A tryptophan sits in a loop of ribosomal protein S18-alanine N-acetyltransferase from Actinomycetota, at a site that mixes nonpolar patches with acidic and basic side chains. A 66-residue minibinder meets this surface with its second and third helices.

Target sequence: MSAAARPDPEALEVHIVPMRRRHLRSVLRIEGEVYPRPWSMSLFLSELALRSTRAYFVARVGREVVGYVGLMMTVDDGHITTIAVDPRWHRHKIGSRLLLAAAREAIARGAASLTLEVRMANVGAQELYRRFGFRPVGVRKNYYAETNEDALVMWAHEVDQAEYGELLDALERQVPGQTVVESPKRW

Starting binder: MTFKEKVKDSVKDIEDPAEIIQVLEAHLQAVKRAGGKISAKERREQLKIVTRLQIDFFIEQRMKGN

Predicted starting complex, target first:
């Protein structure tokens, strides 16, 4: 835990901005703290270059990167490829802020559905996704043959409908302080 | 060989994760450009297959234990 005091939740201002090369040192630090096998610098750079099908964001507090999310579009499906929060910033709804931004970006790019896959053991992440309207549709047994780990497949359907927009608005109202989102340039 | 097997075969000997993603993305773009050469249903299925392979790869990169 940092020696610095955490800000008042109602005074917190979180900026969600497009991920850039200058963020990757901080992203890789969080990768190493969250995942047993972090993505490489080269993989992130490759993803950032694919702007027509990818959208990656970082969450910042001041100058500090505190989390990130990745989105990959396939026709009308938005896939959340990664979402991570610096463990020192848990309980500040950083995951919710990131998922709001990714969902809205996917919708702006024509998504009718959102999907992701999550470890069966990651109950906290599953609970977050359920609040965002994701529901389990299947289990992929031994999905990673080398690790023998199962993945839960979750989908949110009809995200292009007004009811989903209302859900996102309600979820946003539960987030304390402010979230300021900068949309990526669309081509 | 099935479409899925062809795509998997094209990356089986590649070690660099970034190169694997580039090859998989090239397959995705080729399916998008197939146009009238395959049915709309078949094109949608092939897009889903390539996307699923990319997602499987991202998860595999994270879930391999040390």
């Amino acid at each position: 835990m940092s020696a610095a005091a955490r800000p008042d939740p109602e005074a917190l201002e979180v900026h969600i901005v497009p991920m850039r090369r200058r963020h990757l040192r901080s992203v890789l630090r969080i990768e190493g703290e969250v995942y047993p096998r972090p993505w490489s610098m080269s993989l992130f750079l490759s993803e950032l270059a694919l702007r027509s099908t990818r959208a990656y964001f970082v969450a910042r507090v001041g100058r500090e990167v505190v989390g990130y999310v990745g989105l990959m579009m396939t026709v009308d499906d938005g896939h959340i490829t990664t979402i991570a929060v610096d463990p020192r910033w848990h309980r500040h709804k950083i995951g919710s802020r990131l998922l709001l931004a990714a969902a809205r970006e996917a919708i702006a790019r024509g998504a009718a559905s959102l999907t992701l896959e999550v470890r069966m053991a990651n109950v906290g992440a599953q609970e977050l996704y359920r609040r965002f309207g994701f529901r389990p549709v299947g289990v992929r047994k031994n999905y990673y043959a080398e690790t023998n780990e199962d993945a839960l497949v979750m989908w949110a359907h009809e995200v292009d409908q007004a009811e989903y927009g209302e859900l996102l608005d309600a979820l946003e109202r539960q987030v304390p302080g402010q979230t300021v989102v900068e949309s990526p340039k669309r081509w | 060989m099935t479409f899925k097997e062809k795509v998997k075969d094209s990356v089986k000997d590649i070690e660099d994760p970034a190169e694997i993603i580039q090859v998989l993305e090239a397959h995705l773009q080729a399916v998008k450009r197939a146009g009238g050469k395959i049915s709309a249903k078949e094109r949608r299925e092939q897009l889903k297959i390539v996307t699923r392979l990319q997602i499987d790869f991202f998860i595999e990169q994270r879930m391999k234990g040390n």

All structures and binding effects described here are computed predictions, not experimental measurements. Each round alters the working design, meaning the best variant so far, and is compared with it.

## Round 1: E25->L/Q61->E

With E25->L/Q61->E, the binder ranks far lower than the start. E25, in helix 2, lies against target L50 and forms a salt bridge with target R54, while Q61, in helix 3, only grazes target R37 and W39. Leucine cannot keep the bridge, a plausible cost, but the variant has no reliable modelled placement and neither change can be blamed alone.

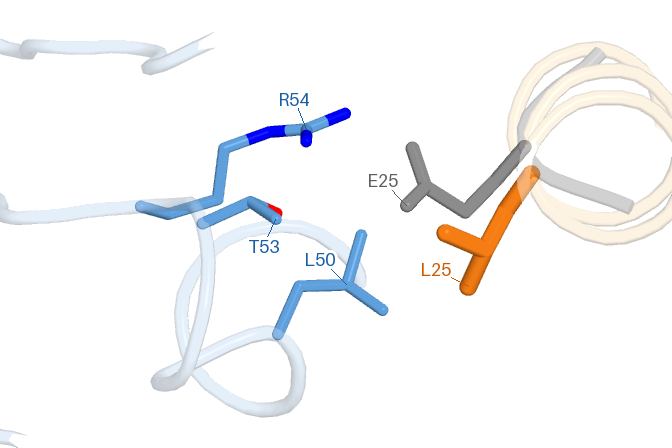
E25->L beside target L50, T53 and R54, with the old side chain gray, the new one orange and target residues blue. These views use one predicted model apiece and draw its polar contacts as dashes; the text follows the consensus of the predictions, so the two can differ.

## Round 2: D16->N

D16->N leaves predicted binding about the same. This binder loop residue skims target S42 as either acid or amide, so its charge seems to matter little. Binder K64 gains a backbone hydrogen bond to target R37 without evident benefit, and D16 stays.

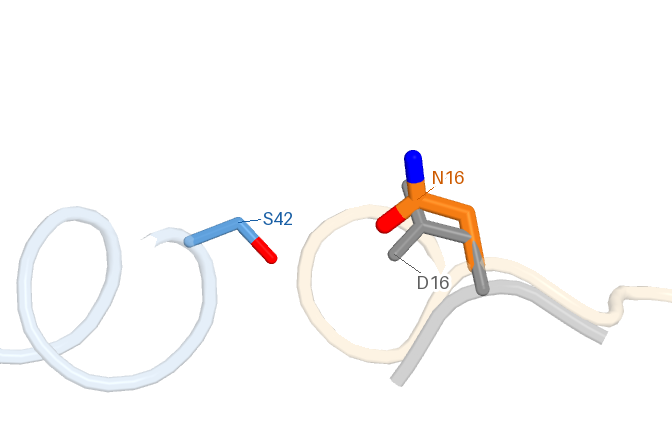
D16->N near target S42.

## Round 3: K64->R

After K64->R, computed binding is essentially unchanged. From the binder's terminal loop, lysine and arginine both rest against target R37. The exchange preserves a long, positive side chain and its contact, and it is not carried forward.

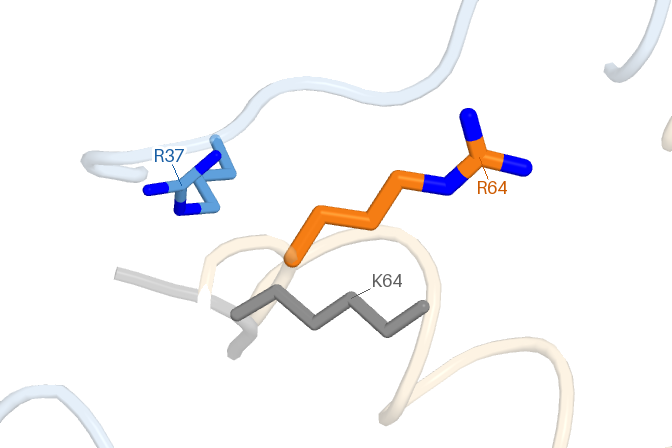
K64->R near target R37, with the old binder laid onto the new pose.

## Round 4: R62->W

Predicted binding is weaker with R62->W. In helix 3, R62 forms a salt bridge with target E31, hydrogen-bonds to target Y35 and T82, and lies against the rings of target Y35 and W39. Tryptophan lacks the charge and flexible reach that this polar network probably needs. The variant cannot be placed with confidence, so its contacts are unknown.

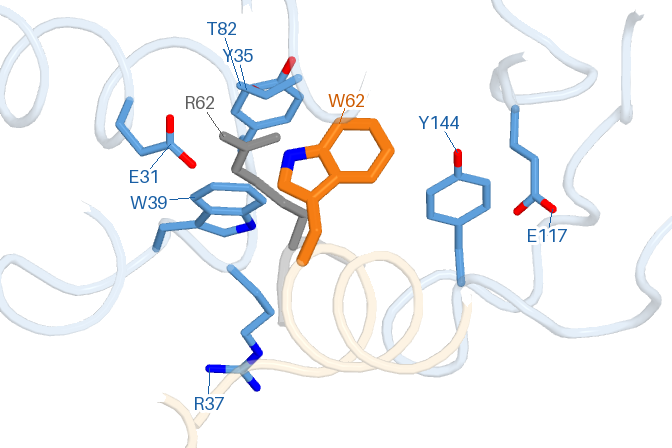
R62->W among target E31, Y35, W39, T82 and their neighbours.

## Round 5: E60->I

The E60->I variant ranks about level with the working design, which is still the start. The glutamate in helix 3 leans on target Y144, whereas isoleucine merely brushes target R37. Binder F58 also gains contact with target L43, so the loss at Y144 may be either minor or offset.

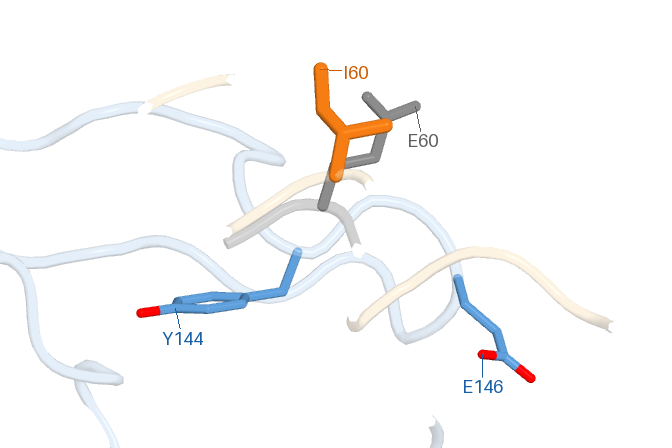
E60->I with target Y144 and E146.

## Round 6: T51->D

T51->D ranks higher and becomes the working design. Threonine, in helix 3, hydrogen-bonds to target T74 and touches both it and target H79; aspartate keeps only the packing against T74. That local loss does not explain the gain.

Elsewhere, binder L47 meets target V75, binder F57 meets target L43, and binder R62 hydrogen-bonds to the backbone of target R37. The benefit may come from how the whole helix settles.

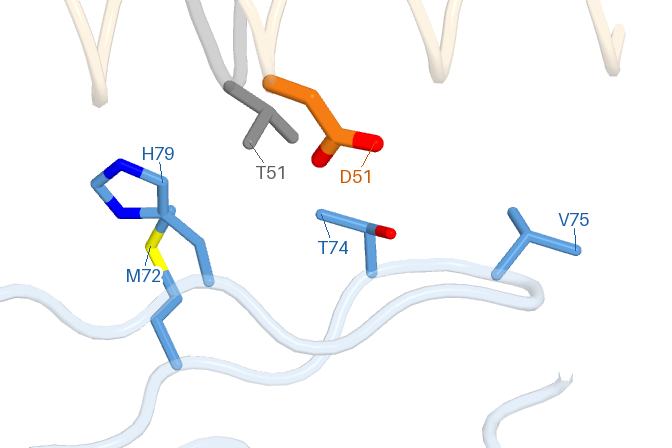
T51->D beside target M72, T74, V75 and H79.

## Round 7: R52->Q

Computed binding goes up with R52->Q, and the change is kept. The arginine in helix 3 presses against target R140, bringing positive charges together, while neutral glutamine hardly reaches it. Relief of this repulsion probably outweighs the contacts lost between binder F57 and target L43 and between binder M63 and target Y144.

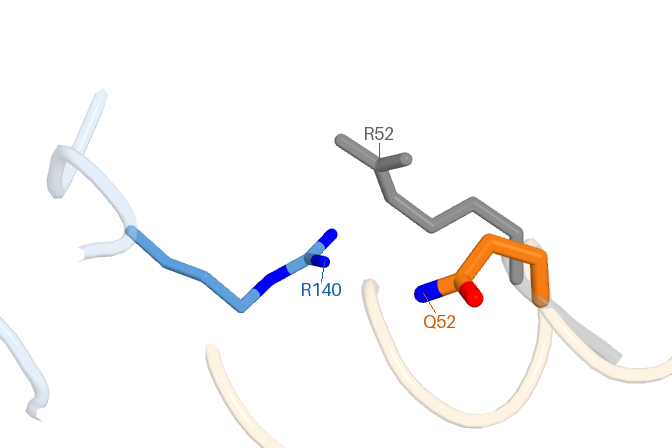
R52->Q opposite target R140.

## Round 8: A18->E

With A18->E, the binder is predicted to bind far more weakly. Alanine, in helix 2, sits against target S42, whereas glutamate meets target S46. Binder F57 regains target L43, but binder D51 loses a hydrogen bond to the backbone of target V75, and binder M63 leaves target N142. A long, charged side chain may fit poorly where the two proteins' helices approach closely.

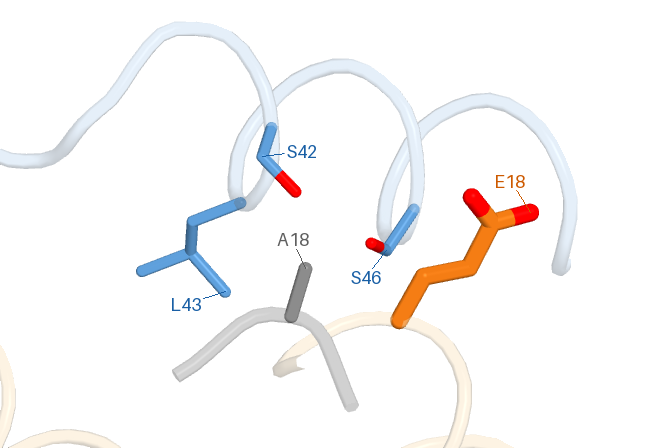
A18->E beside target S42, L43 and S46.

## Round 9: R62->V

R62->V makes predicted binding much weaker. Valine touches target W39 and L43 but cannot reproduce the salt bridge to target E31 or the hydrogen bonds to target T82 and the R37 backbone. Taken with round 4, this suggests that neither a large nor a small hydrophobic side chain replaces arginine's polar interactions. R62 stays.

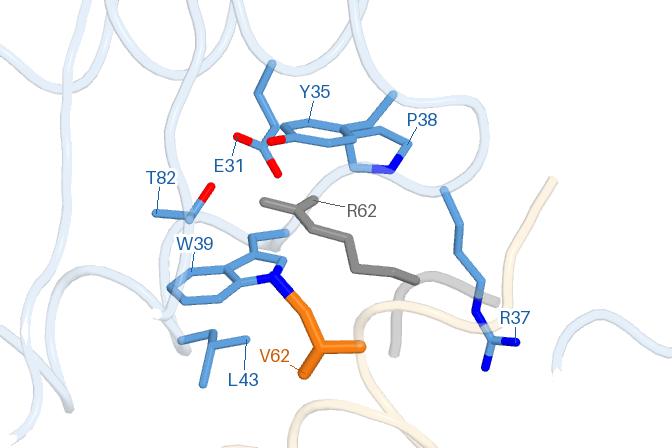
R62->V among target E31, Y35, R37, P38, W39, L43 and T82.

## Round 10: I55->T/G65->L

Computed binding goes down sharply with I55->T/G65->L. I55, in helix 3, nestles against target M72 and H79, which the smaller, more polar threonine scarcely reaches. In the binder's terminal loop, G65 makes a backbone hydrogen bond to target R37, while leucine contacts target T147 instead.

Binder R44 also loses its salt bridge to target D76, although binder E25 and D51 gain hydrogen bonds to target T53 and T74, respectively. Poorer nonpolar packing at position 55 is a reasonable suspect, but the changes are not tested separately.

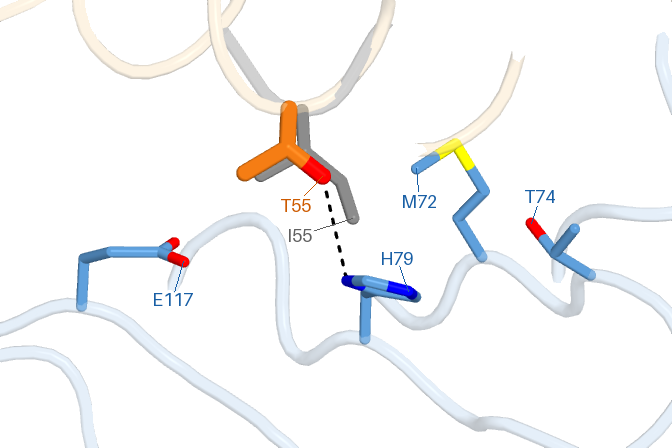
I55->T with target M72, T74, H79 and E117.

## Round 11: A18->G/Q22->L

The A18->G/Q22->L variant is predicted to bind more tightly, and both helix 2 changes join the working design. Where alanine rests against target S42, glycine makes backbone hydrogen bonds to target S42 and S46. Leucine trades glutamine's hydrogen bond to target S46 for packing against S46 and L50.

Binder D16 and E25 gain hydrogen bonds to target S42 and T53, respectively, while binder R62 loses its bond to the backbone of target R37. Glycine may allow a closer approach as leucine covers nonpolar surface, but the credit belongs to the pair.

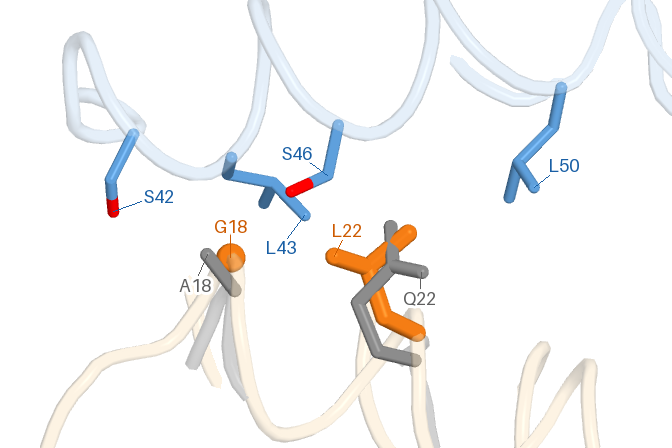
A18->G/Q22->L along target S42, L43, S46 and L50.

## Round 12: K6->R/R44->Y

K6->R/R44->Y ranks about the same and is not adopted. Position 6, in helix 1, has no lasting target contact with either side chain. In helix 3, tyrosine keeps arginine's contact with target V75 and replaces the salt bridge to target D76 with a hydrogen bond and packing, apparently an even trade.

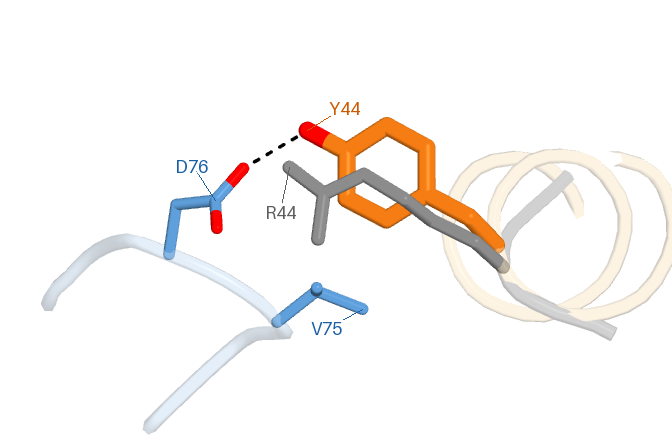
R44->Y beside target V75 and D76.

## Round 13: F58->H

Predicted binding holds steady with F58->H. Phenylalanine, in helix 3, lies among target W39, L43, E47, M72 and T81. Histidine keeps all but L43, adding a hydrogen bond to target E47 and a backbone hydrogen bond to target W39. A flat ring seems to suit this pocket even when it is partly polar. F58 is retained.

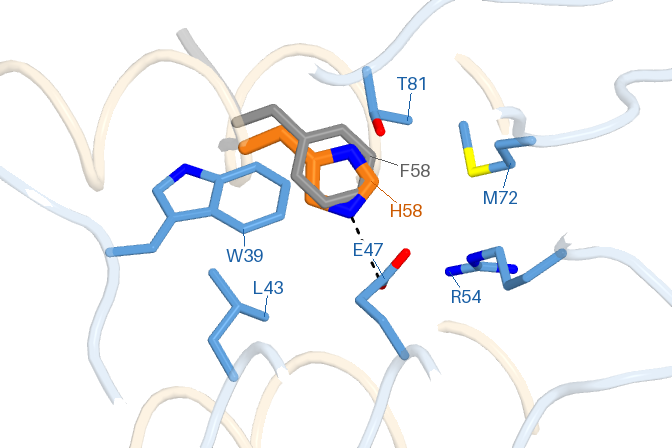
F58->H among target W39, L43, E47, R54, M72 and T81.

## Round 14: Q29->R

Q29->R has little effect on computed binding and is set aside. The glutamine in helix 2 only skirts target S52 and T53, and arginine finds no consistent partner. The position appears too peripheral for the added charge to count.

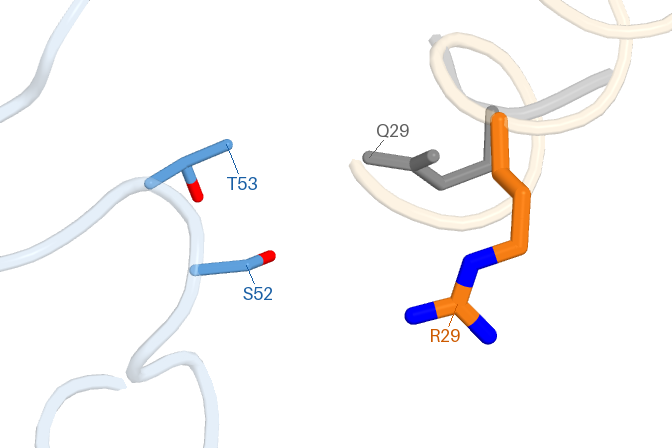
Q29->R near target S52 and T53.

## Round 15: Q54->D

The binder ranks far lower after Q54->D. Binder Q54, in helix 3, hydrogen-bonds to target R54 and lies against target M72; aspartate keeps only the M72 contact. An acid might seem a natural partner for arginine, yet no salt bridge appears, probably because the shorter side chain lacks the reach.

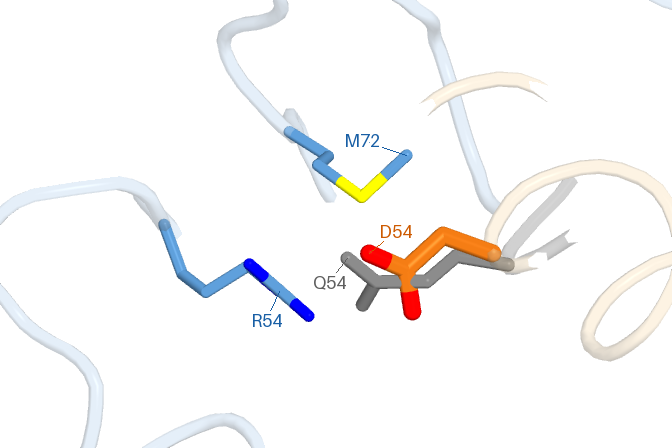
Binder Q54->D with target R54 and M72.

## Round 16: F58->E

With F58->E, predicted binding is far weaker. Glutamate still meets target W39 and forms a salt bridge with target R54, but it gives up packing with target L43, M72 and T81 and brings negative charge close to target E47. Since histidine is tolerated, the likely costs are the missing ring and the repulsion, which the new bridge does not repay.

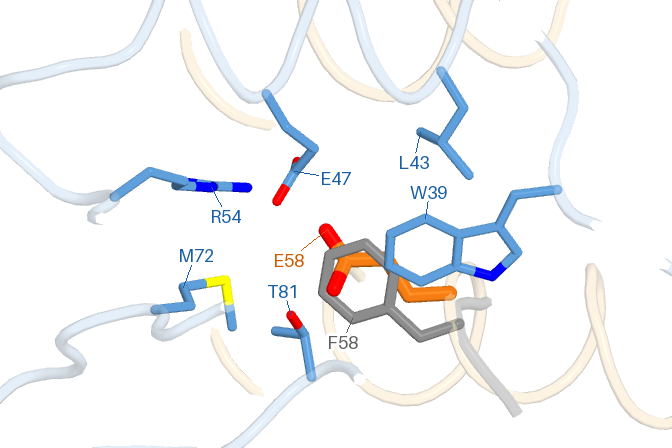
F58->E among target W39, L43, E47, R54, M72 and T81.

## Round 17: I59->V

I59->V leaves the ranking much as it is, and I59 stays. From helix 3, both branched side chains lie against target E117 and R140, so isoleucine's extra carbon appears dispensable.

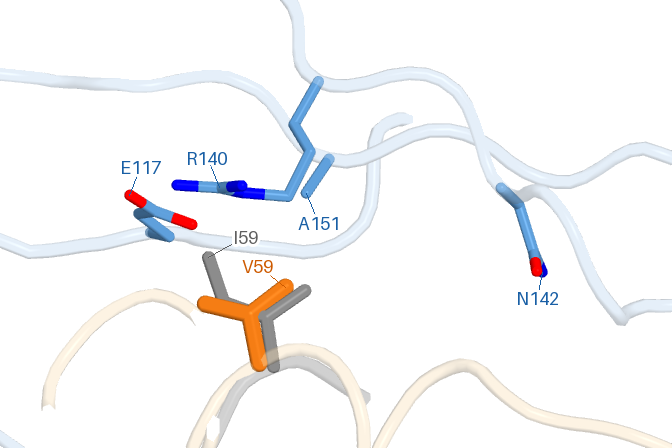
I59->V near target E117, R140, N142 and A151.

## The resulting interface

The best design is that of round 11, carrying A18->G/Q22->L/T51->D/R52->Q. It ranks far higher than the start.

Final binder: MTFKEKVKDSVKDIEDPGEIILVLEAHLQAVKRAGGKISAKERREQLKIVDQLQIDFFIEQRMKGN

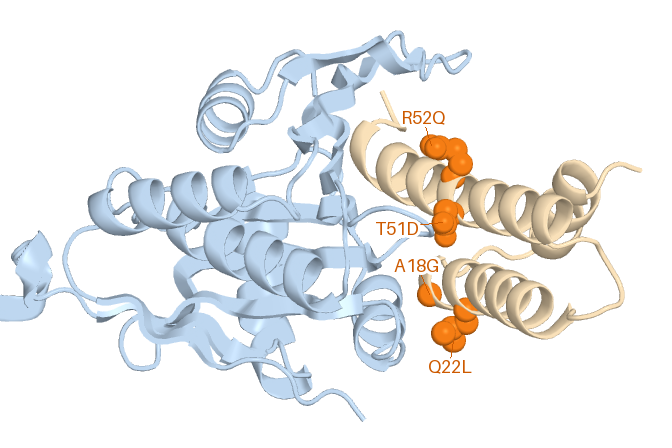
The whole final complex, with the target pale blue, the binder pale orange and side chains that differ from the start as orange spheres.

The predictions favor a binder whose helix 3 meets target W39 with an aromatic ring at position 58, phenylalanine or histidine, and an arginine at 62 that also reaches target E31 and T82. Along the same helix they favor glutamine at 54 to bond with target R54, aspartate at 51 beside target T74 and V75, and neutral glutamine at 52 near target R140. Isoleucine at 55 probably suits target M72 and H79, though that evidence comes from a paired change.

On helix 2, they favor glycine at 18 together with leucine at 22, facing target S42, S46 and L50. Glutamate at 25, bridging to target R54, seems worth keeping, again on paired evidence. Binder positions 6, 16, 29, 44, 59, 60 and 64 tolerate the alternatives tried.

The predictions disfavor a long acid at 18, a short acid at 54, positive charge at 52 beside target R140, negative charge at 58 beside target E47, and hydrophobic replacements for the arginine at 62.